Side-chain choices in a minibinder against Immunity protein 22

The starting design is a 91-residue minibinder that rests its second through fifth helices against Immunity protein 22 of a polymorphic toxin system from the Chryseobacterium group.

Target sequence: MKIDISYIGKITIKSLRDYILDNELEDEKVIILNKYNFDDIILEHLSTYKESAKFPYYIIGTLIEEDPFSRISLNRIGVINDYDYDFDYNNEDSDLNFY

Starting design: SRPLAERVLAILQELLRMLQAGVNAFVVFAMFEAAFADKALMDVLVDILKNGTDALSREIKQTFLDVMRLLFESPETQEQARRERGGPPNQ

Predicted starting complex, target first:
């Protein structure tokens, strides 16, 4: 299983949306965020839209999730196919490959 | 105002207690939406999250994030995310 690690600058709803569009991520992808970056997105959603984020949380059809294993560094994003996410990442696999 | 901020905290603390007690996350989320349909309460919450620096504001921000994390981590939410991504592999 392979997780693509990227630096996209400051992680915001806009920068995630722009990344998704620029890289043509399909509905088959999951973006995994460090806990603190995920919290920042949830706070931004509330302040921007005057409503609470609903879970599961999507930006342009791409699922946005908090990293349950703290493997994604602060201010980085992980991108993985949602198929691989369901079968490997959530089943605690120490053989994860970060690129 | 401080009375509204204290009311916001009280609401969030109750939602947190319900989640910790195992109340269904979709029910708790609906209760959040109903409570913060009150524009005055929502405006205070938003202002606190954007501008608050005092001890009460920090407690409100942390309690809000604790509620959101338990909603996100709940079995109901995780199962719904799995269903929305679809069924068997090779769709």

Binder helices 3 and 4 cover a hydrophobic patch formed by the target's helical Ile42, Leu43 and Leu46. Helices 2, 4 and 5 meet the target loop spanning Ser52 to Pro56, while binder arginines reach the target's acidic Asp39, Glu66 and Asp86. All structures and binding changes are computed, not measured, and reflect how a structure prediction model rates each mutant's interface.

Problem: What follows from changing binder phenylalanine 32 to leucine, in helix 2?

Solution: The mutant is predicted to bind far more weakly. Phe32 lies against Ser52 in the target loop, and with leucine the binder cannot be placed reliably. The broad ring may provide support that a smaller, branched side chain cannot. Phenylalanine stays.

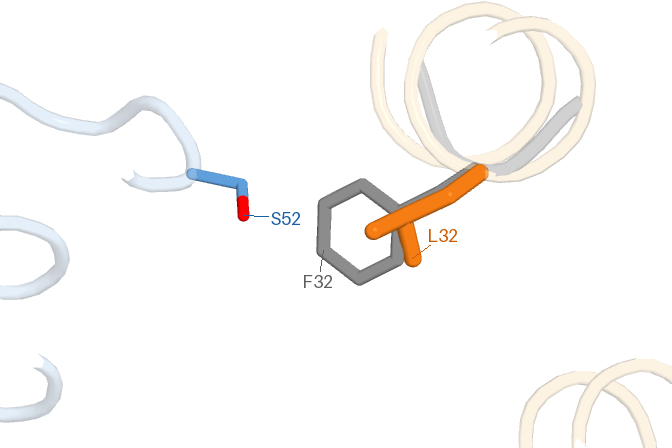
Phenylalanine 32 to leucine, overlaid on the earlier pose near target Ser52, with the old side chain gray, the new one orange and target residues blue. Throughout, dashed lines are the polar contacts of just the one model drawn; the description keeps to bonds found in a majority of the models.

Problem: How does the binder fare on changing loop residue glutamine 91 to valine?

Solution: It comes out behind in the prediction, so glutamine remains. Neither side chain holds a steady contact with the target. Elsewhere, binder Phe72 trades target Glu65 and Glu66 for Ile42 and Lys54, and binder Met68 leaves target Phe55. How the chain's last residue would cause these shifts is unclear.

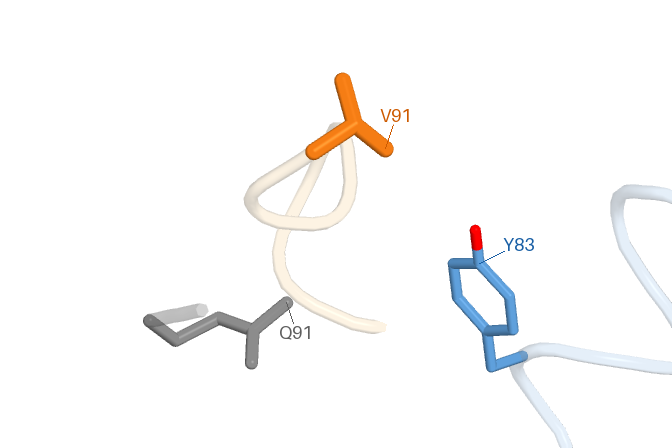
Glutamine 91 to valine near target Tyr83, with the old binder overlaid on the new pose.

Problem: In binder helix 4, what is the effect of phenylalanine 64 to tyrosine?

Solution: This mutant is predicted to bind more tightly and becomes the best design so far. Phe64 touches target Ile42, Leu43 and Leu46. Tyr64 gives up Ile42, keeps the leucines and forms a hydrogen bond to target Ser52. Tyrosine probably suits this border between a hydrophobic patch and a polar loop because it offers both a ring and a hydroxyl.

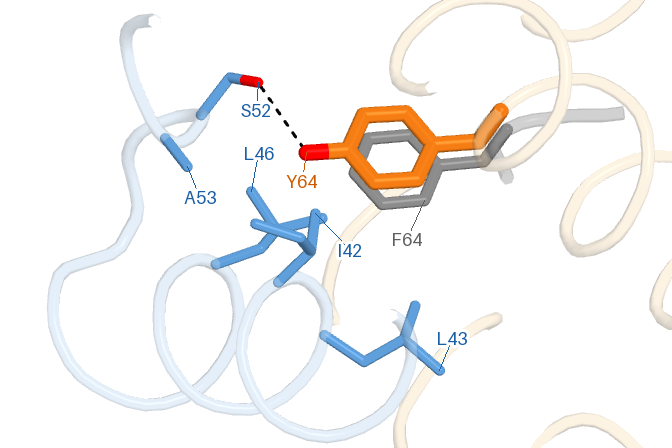
Phenylalanine 64 to tyrosine among target Ile42, Leu43, Leu46, Ser52 and Ala53.

Problem: With Tyr64 carried forward, what does proline 88 to glutamate do in the binder's tail?

Solution: The substitution is predicted to be tolerated, without benefit, and is not kept. Pro88 touches target Phe87, whereas glutamate finds no lasting partner, and binder Lys50 now sits near the target's own Lys50. The proline contact appears to contribute little.

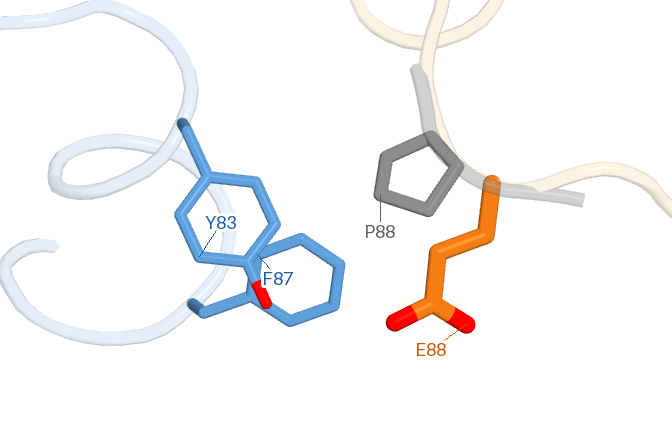
Proline 88 to glutamate near target Tyr83 and Phe87.

Problem: What happens in binder helix 3 on changing leucine 49 to tryptophan?

Solution: The design is predicted to bind more weakly, and leucine is retained. Leu49 spans target Leu43 and Leu46, but tryptophan reaches only Leu43. Binder Met42 also loses target Leu46, and binder Phe29 loses target Ala53. The bulky ring may fit poorly between the facing helices.

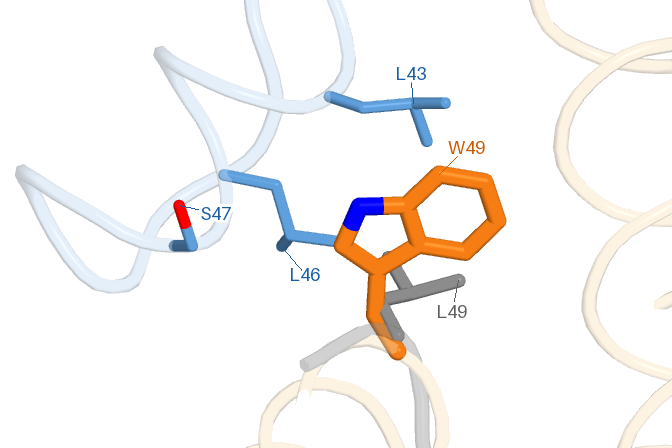
Leucine 49 to tryptophan beside target Leu43, Leu46 and Ser47.

Problem: How does arginine 69 to leucine, in binder helix 4, affect the design?

Solution: It is predicted to be severely damaging and is dropped. Arg69 forms salt bridges with target Asp39 and Glu66, despite lying against the target's positive Lys35. With leucine, no dependable bound arrangement emerges. In this design, the acidic patch seems to need a positive partner on helix 4.

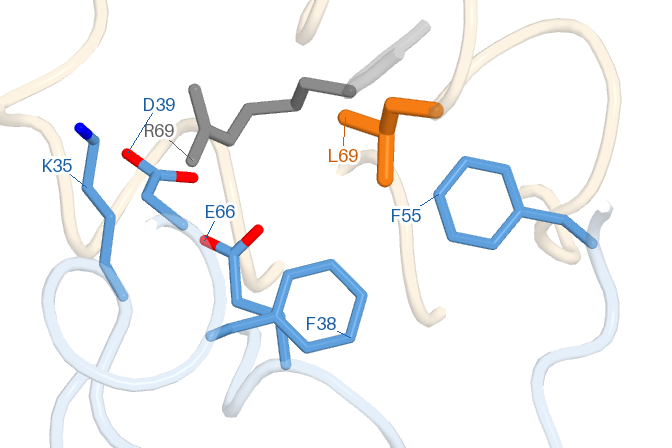
Arginine 69 to leucine, overlaid on the earlier pose near target Lys35, Asp39 and Glu66.

Problem: What comes of changing glutamine 80 to phenylalanine in binder helix 5?

Solution: Predicted binding is about the same, so glutamine stays. Either side chain rests on target Pro56. Binder Met68 and Phe72 gain target Ala53 and Ile42 respectively, while binder Phe29 loses Ala53 and binder Met68 and Leu71 lose target Phe55. These gains and losses may cancel.

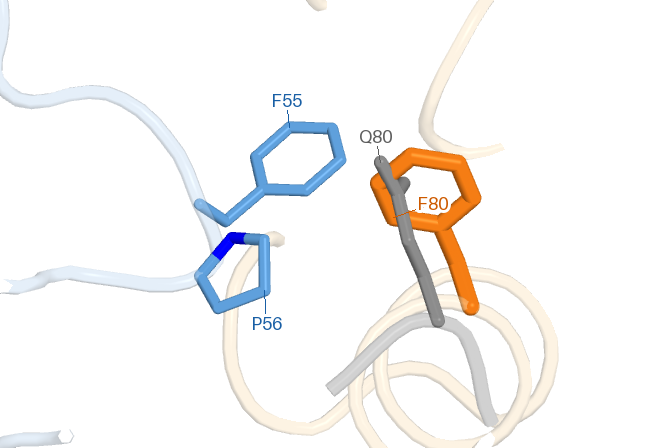
Glutamine 80 to phenylalanine beside target Phe55 and Pro56.

Problem: Where does methionine 42 to valine, in binder helix 3, leave the design?

Solution: It comes out about level in the prediction and is not adopted. Met42 reaches target Leu46 and Lys50, and the shorter valine keeps only Lys50. Binder Met68 gains target Ser52 as binder Lys50 loses target Ser47. Methionine's reach may be dispensable because other binder residues also cover Leu46.

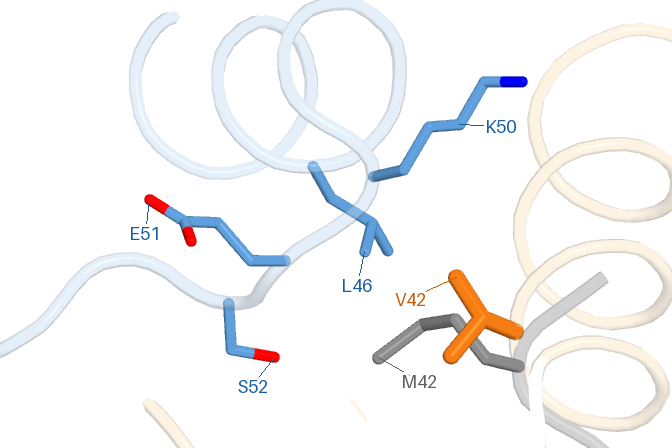
Methionine 42 to valine near target Leu46, Lys50, Glu51 and Ser52.

Problem: What is expected from leucine 65 to lysine in binder helix 4?

Solution: The mutant falls far behind in the prediction. Leu65 sits against target Asp39 and Leu43, and the lysine mutant has no trustworthy placement. Although lysine might seem a partner for the aspartate, burying a charge beside Leu43 probably costs more than that pairing could return. Leucine stays.

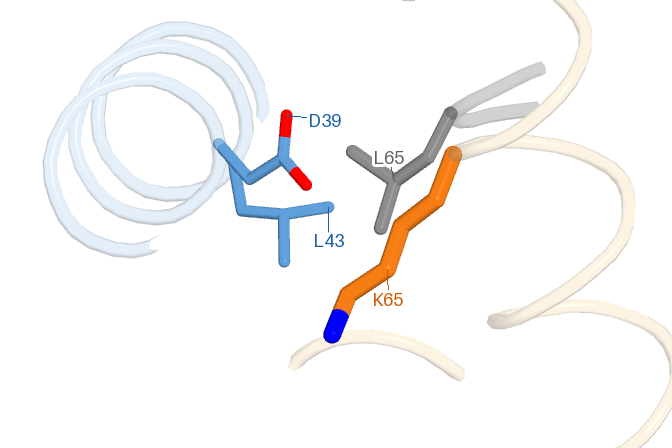
Leucine 65 to lysine beside target Asp39 and Leu43.

Problem: How does the binder respond to tyrosine 64 to methionine, also in helix 4?

Solution: It is predicted to bind much more weakly, so tyrosine is kept. Tyr64 links target Leu43 and Leu46 with Ser52, and with methionine the binder's position becomes uncertain. A flexible chain with neither ring nor hydroxyl presumably cannot bridge these surfaces, even though it is hydrophobic.

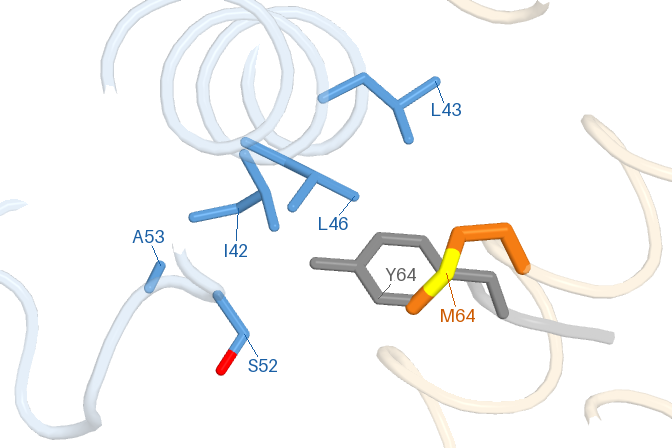
Tyrosine 64 to methionine among target Ile42, Leu43, Leu46, Ser52 and Ala53.

Problem: What results from phenylalanine 26 to proline in binder helix 2?

Solution: Proline is predicted to be tolerated, but brings no gain and is left out. Neither residue engages the target consistently, and binder Phe29 merely loses target Ala53. Proline often disrupts helices, so its mildness here may reflect a position near the start of this one.

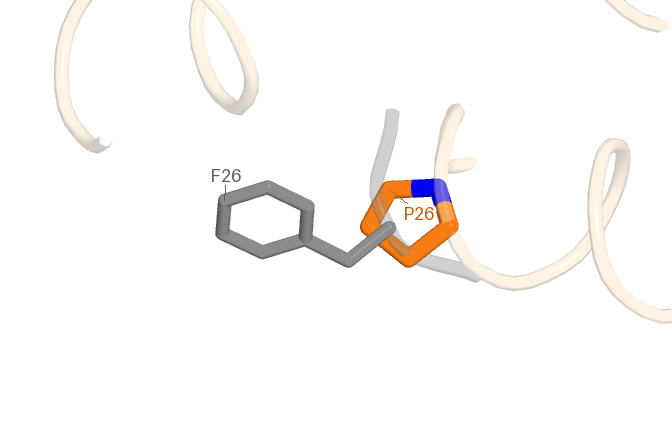
Phenylalanine 26 to proline, with no target residue close enough to draw.

Problem: What does arginine 69 to serine do in binder helix 4?

Solution: This mutant comes out far behind in the prediction and is discarded. Serine only grazes target Lys35 and Glu66, and the salt bridges to Asp39 and Glu66 disappear. Binder Phe72 trades target Glu66 for Ile42, binder Gln80 leaves target Pro56, and binder Glu84 loses its hydrogen bond to target Tyr58. A short, neutral polar group apparently cannot supply the missing reach and charge.

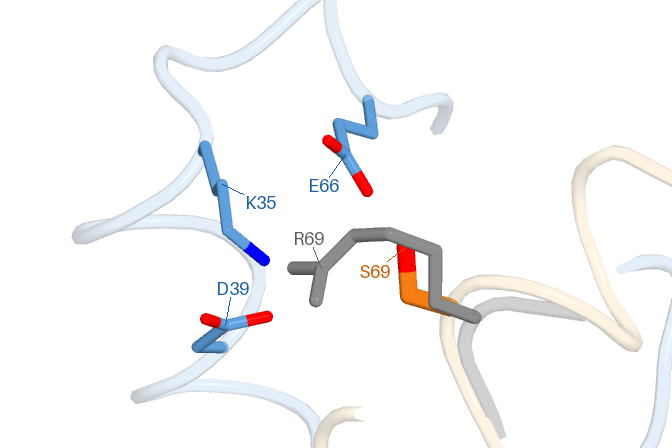
Arginine 69 to serine near target Lys35, Asp39 and Glu66.

Problem: At the same binder position, how does arginine 69 to isoleucine fare?

Solution: It is predicted to be highly damaging, and arginine remains. Isoleucine cannot form the salt bridges to target Asp39 and Glu66, and the model finds no convincing complex. As with leucine and serine, the likely trouble is that these acids are left without a positive partner.

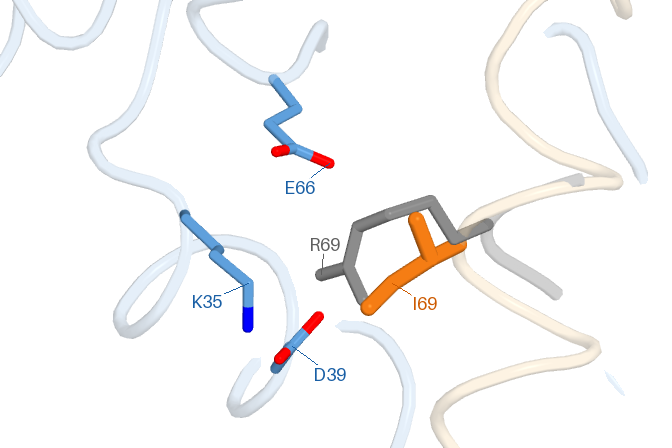
Arginine 69 to isoleucine, overlaid on the earlier pose near target Lys35, Asp39 and Glu66.

Problem: What is the outcome of leucine 49 to phenylalanine in binder helix 3?

Solution: The mutant is predicted to bind more weakly and is set aside. Like leucine, the ring touches target Leu43 and Leu46. Binder Tyr64 settles against target Ser52, while binder Phe29 loses target Ala53. The contacts alone do not explain the decline, though the tryptophan result also suggests that bulk is unwelcome here.

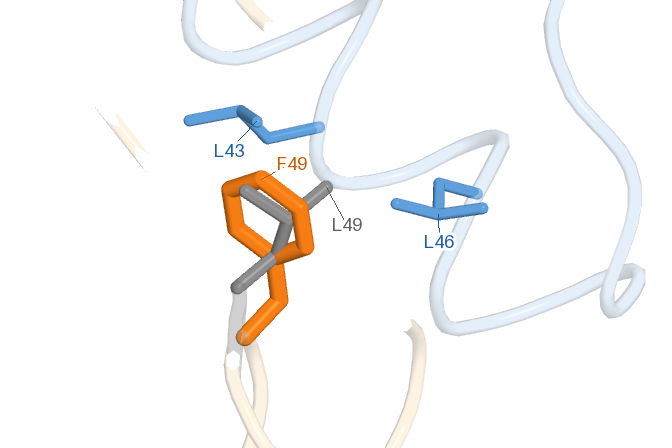
Leucine 49 to phenylalanine beside target Leu43 and Leu46.

Problem: What happens on changing phenylalanine 72 to arginine in binder helix 4?

Solution: The design is predicted to bind far more tightly and is now the best design so far. Phe72 touches target Phe38, Phe55, Glu65 and Glu66. Arginine leaves Glu65 but keeps the aromatic neighbors and makes a salt bridge with Glu66. Its long stem and charged tip probably match this mixed surface, outweighing the contacts that binder Phe29, Val46 and Leu71 lose with target Ala53, Leu46 and Phe55 respectively.

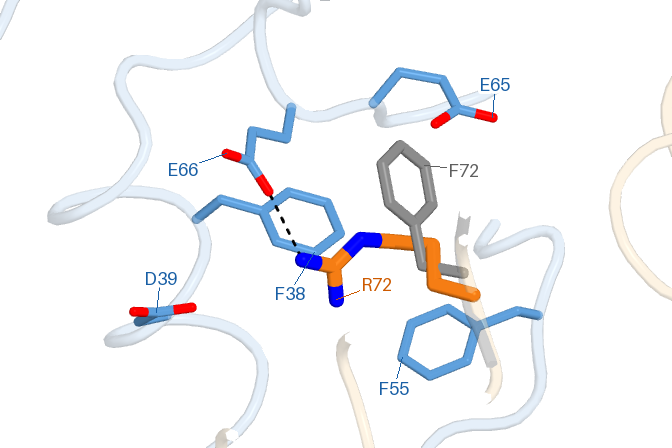
Phenylalanine 72 to arginine among target Phe38, Asp39, Phe55, Glu65 and Glu66.

Problem: With Tyr64 and Arg72 in the binder, what does leucine 49 to valine do in helix 3?

Solution: It is predicted to be advantageous and is carried forward. Valine keeps target Leu43 and gives up Leu46, which binder Val46 now touches again. A compact side chain may let the helices sit together more comfortably, consistent with the poorer predictions for tryptophan and phenylalanine.

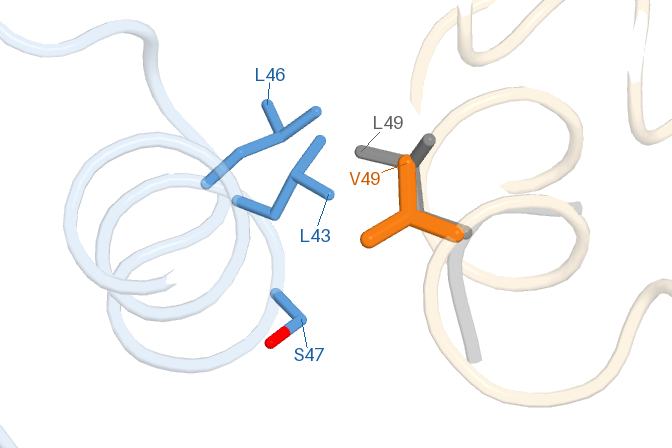
Leucine 49 to valine beside target Leu43, Leu46 and Ser47.

Problem: In this design, what follows from arginine 69 to tyrosine in binder helix 4?

Solution: Predicted binding is essentially unchanged, and arginine stays. By now Arg69 bridges to target Glu66 but not Asp39, and still lies against target Lys35. Tyrosine has no stable target contact. Binder Val46 and Arg85 lose packing with target Leu46 and Asp86 respectively, while binder Glu73 is no longer near the like-charged Glu66. Arg72 plausibly supplies the charge that earlier replacements lacked, although tyrosine is untested without it.

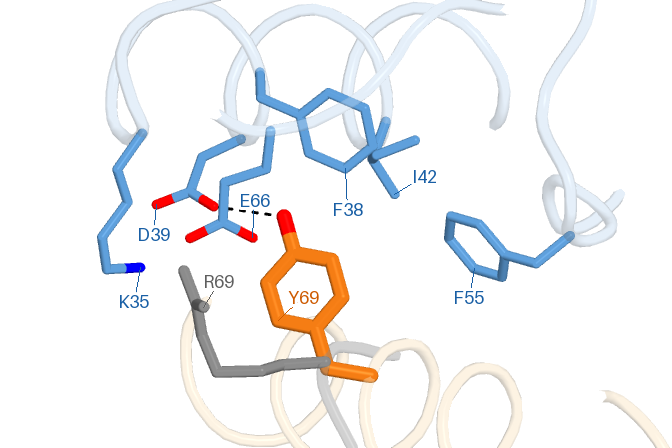
Arginine 69 to tyrosine near target Lys35, Phe38, Asp39 and Glu66.

Problem: How does proline 89 to isoleucine, in the binder's tail, compare with the best design so far?

Solution: The two come out roughly even in the prediction, and proline is retained. Neither residue stays in touch with the target, and binder Arg85 loses its packing against target Asp86 at no evident cost.

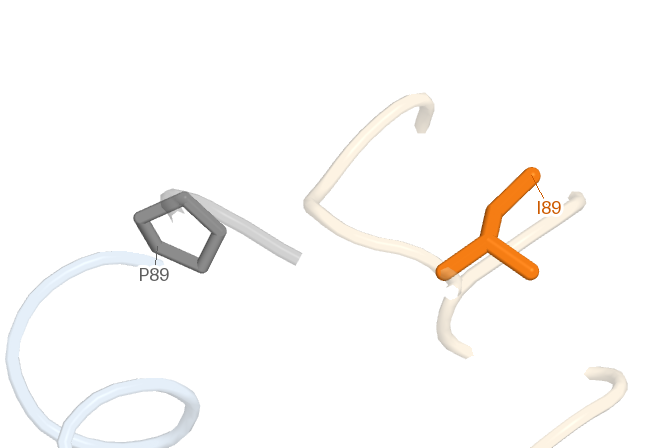
Proline 89 to isoleucine, with the old binder overlaid on the new pose and no target residue close enough to draw.

The best design overall combines phenylalanine 64 to tyrosine, phenylalanine 72 to arginine and leucine 49 to valine. It is predicted to bind far more tightly than the starting design, with a confidently modelled interface.

Final design: SRPLAERVLAILQELLRMLQAGVNAFVVFAMFEAAFADKALMDVLVDIVKNGTDALSREIKQTYLDVMRLLRESPETQEQARRERGGPPNQ

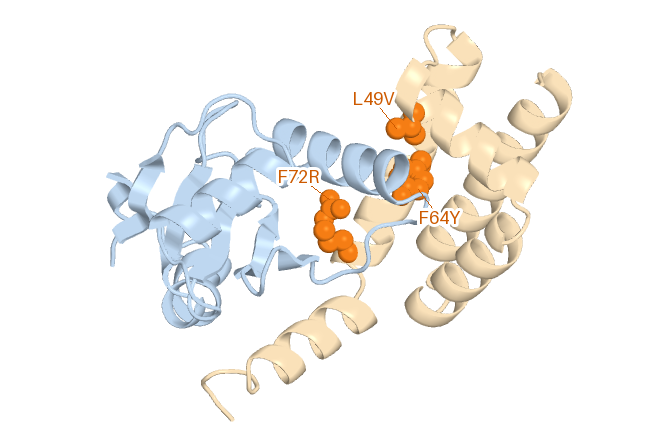
The final complex, with the target pale blue, the binder pale orange and the substituted Val49, Tyr64 and Arg72 side chains as orange spheres.

For this target, the predictions favor an interface centered on binder helix 4. Position 64 does best with tyrosine, whose ring meets the target's leucines while its hydroxyl reaches target Ser52. Position 65 prefers hydrophobic leucine to lysine. Position 72 favors arginine, which lies along target Phe38 and Phe55 and pairs with Glu66. Arginine also suits position 69, where the only tolerated replacement is tyrosine with Arg72 present. On the neighboring binder helices, the predictions favor compact valine at 49 and phenylalanine over leucine at 32.

They weigh against large aromatics at binder position 49, methionine at 64, and leaving the acidic patch around target Glu66 without a positive partner. The substitutions tried at binder positions 26, 42, 80, 88 and 89 make little predicted difference, but valine at 91 shows that even a residue with no steady target contact can carry a predicted cost.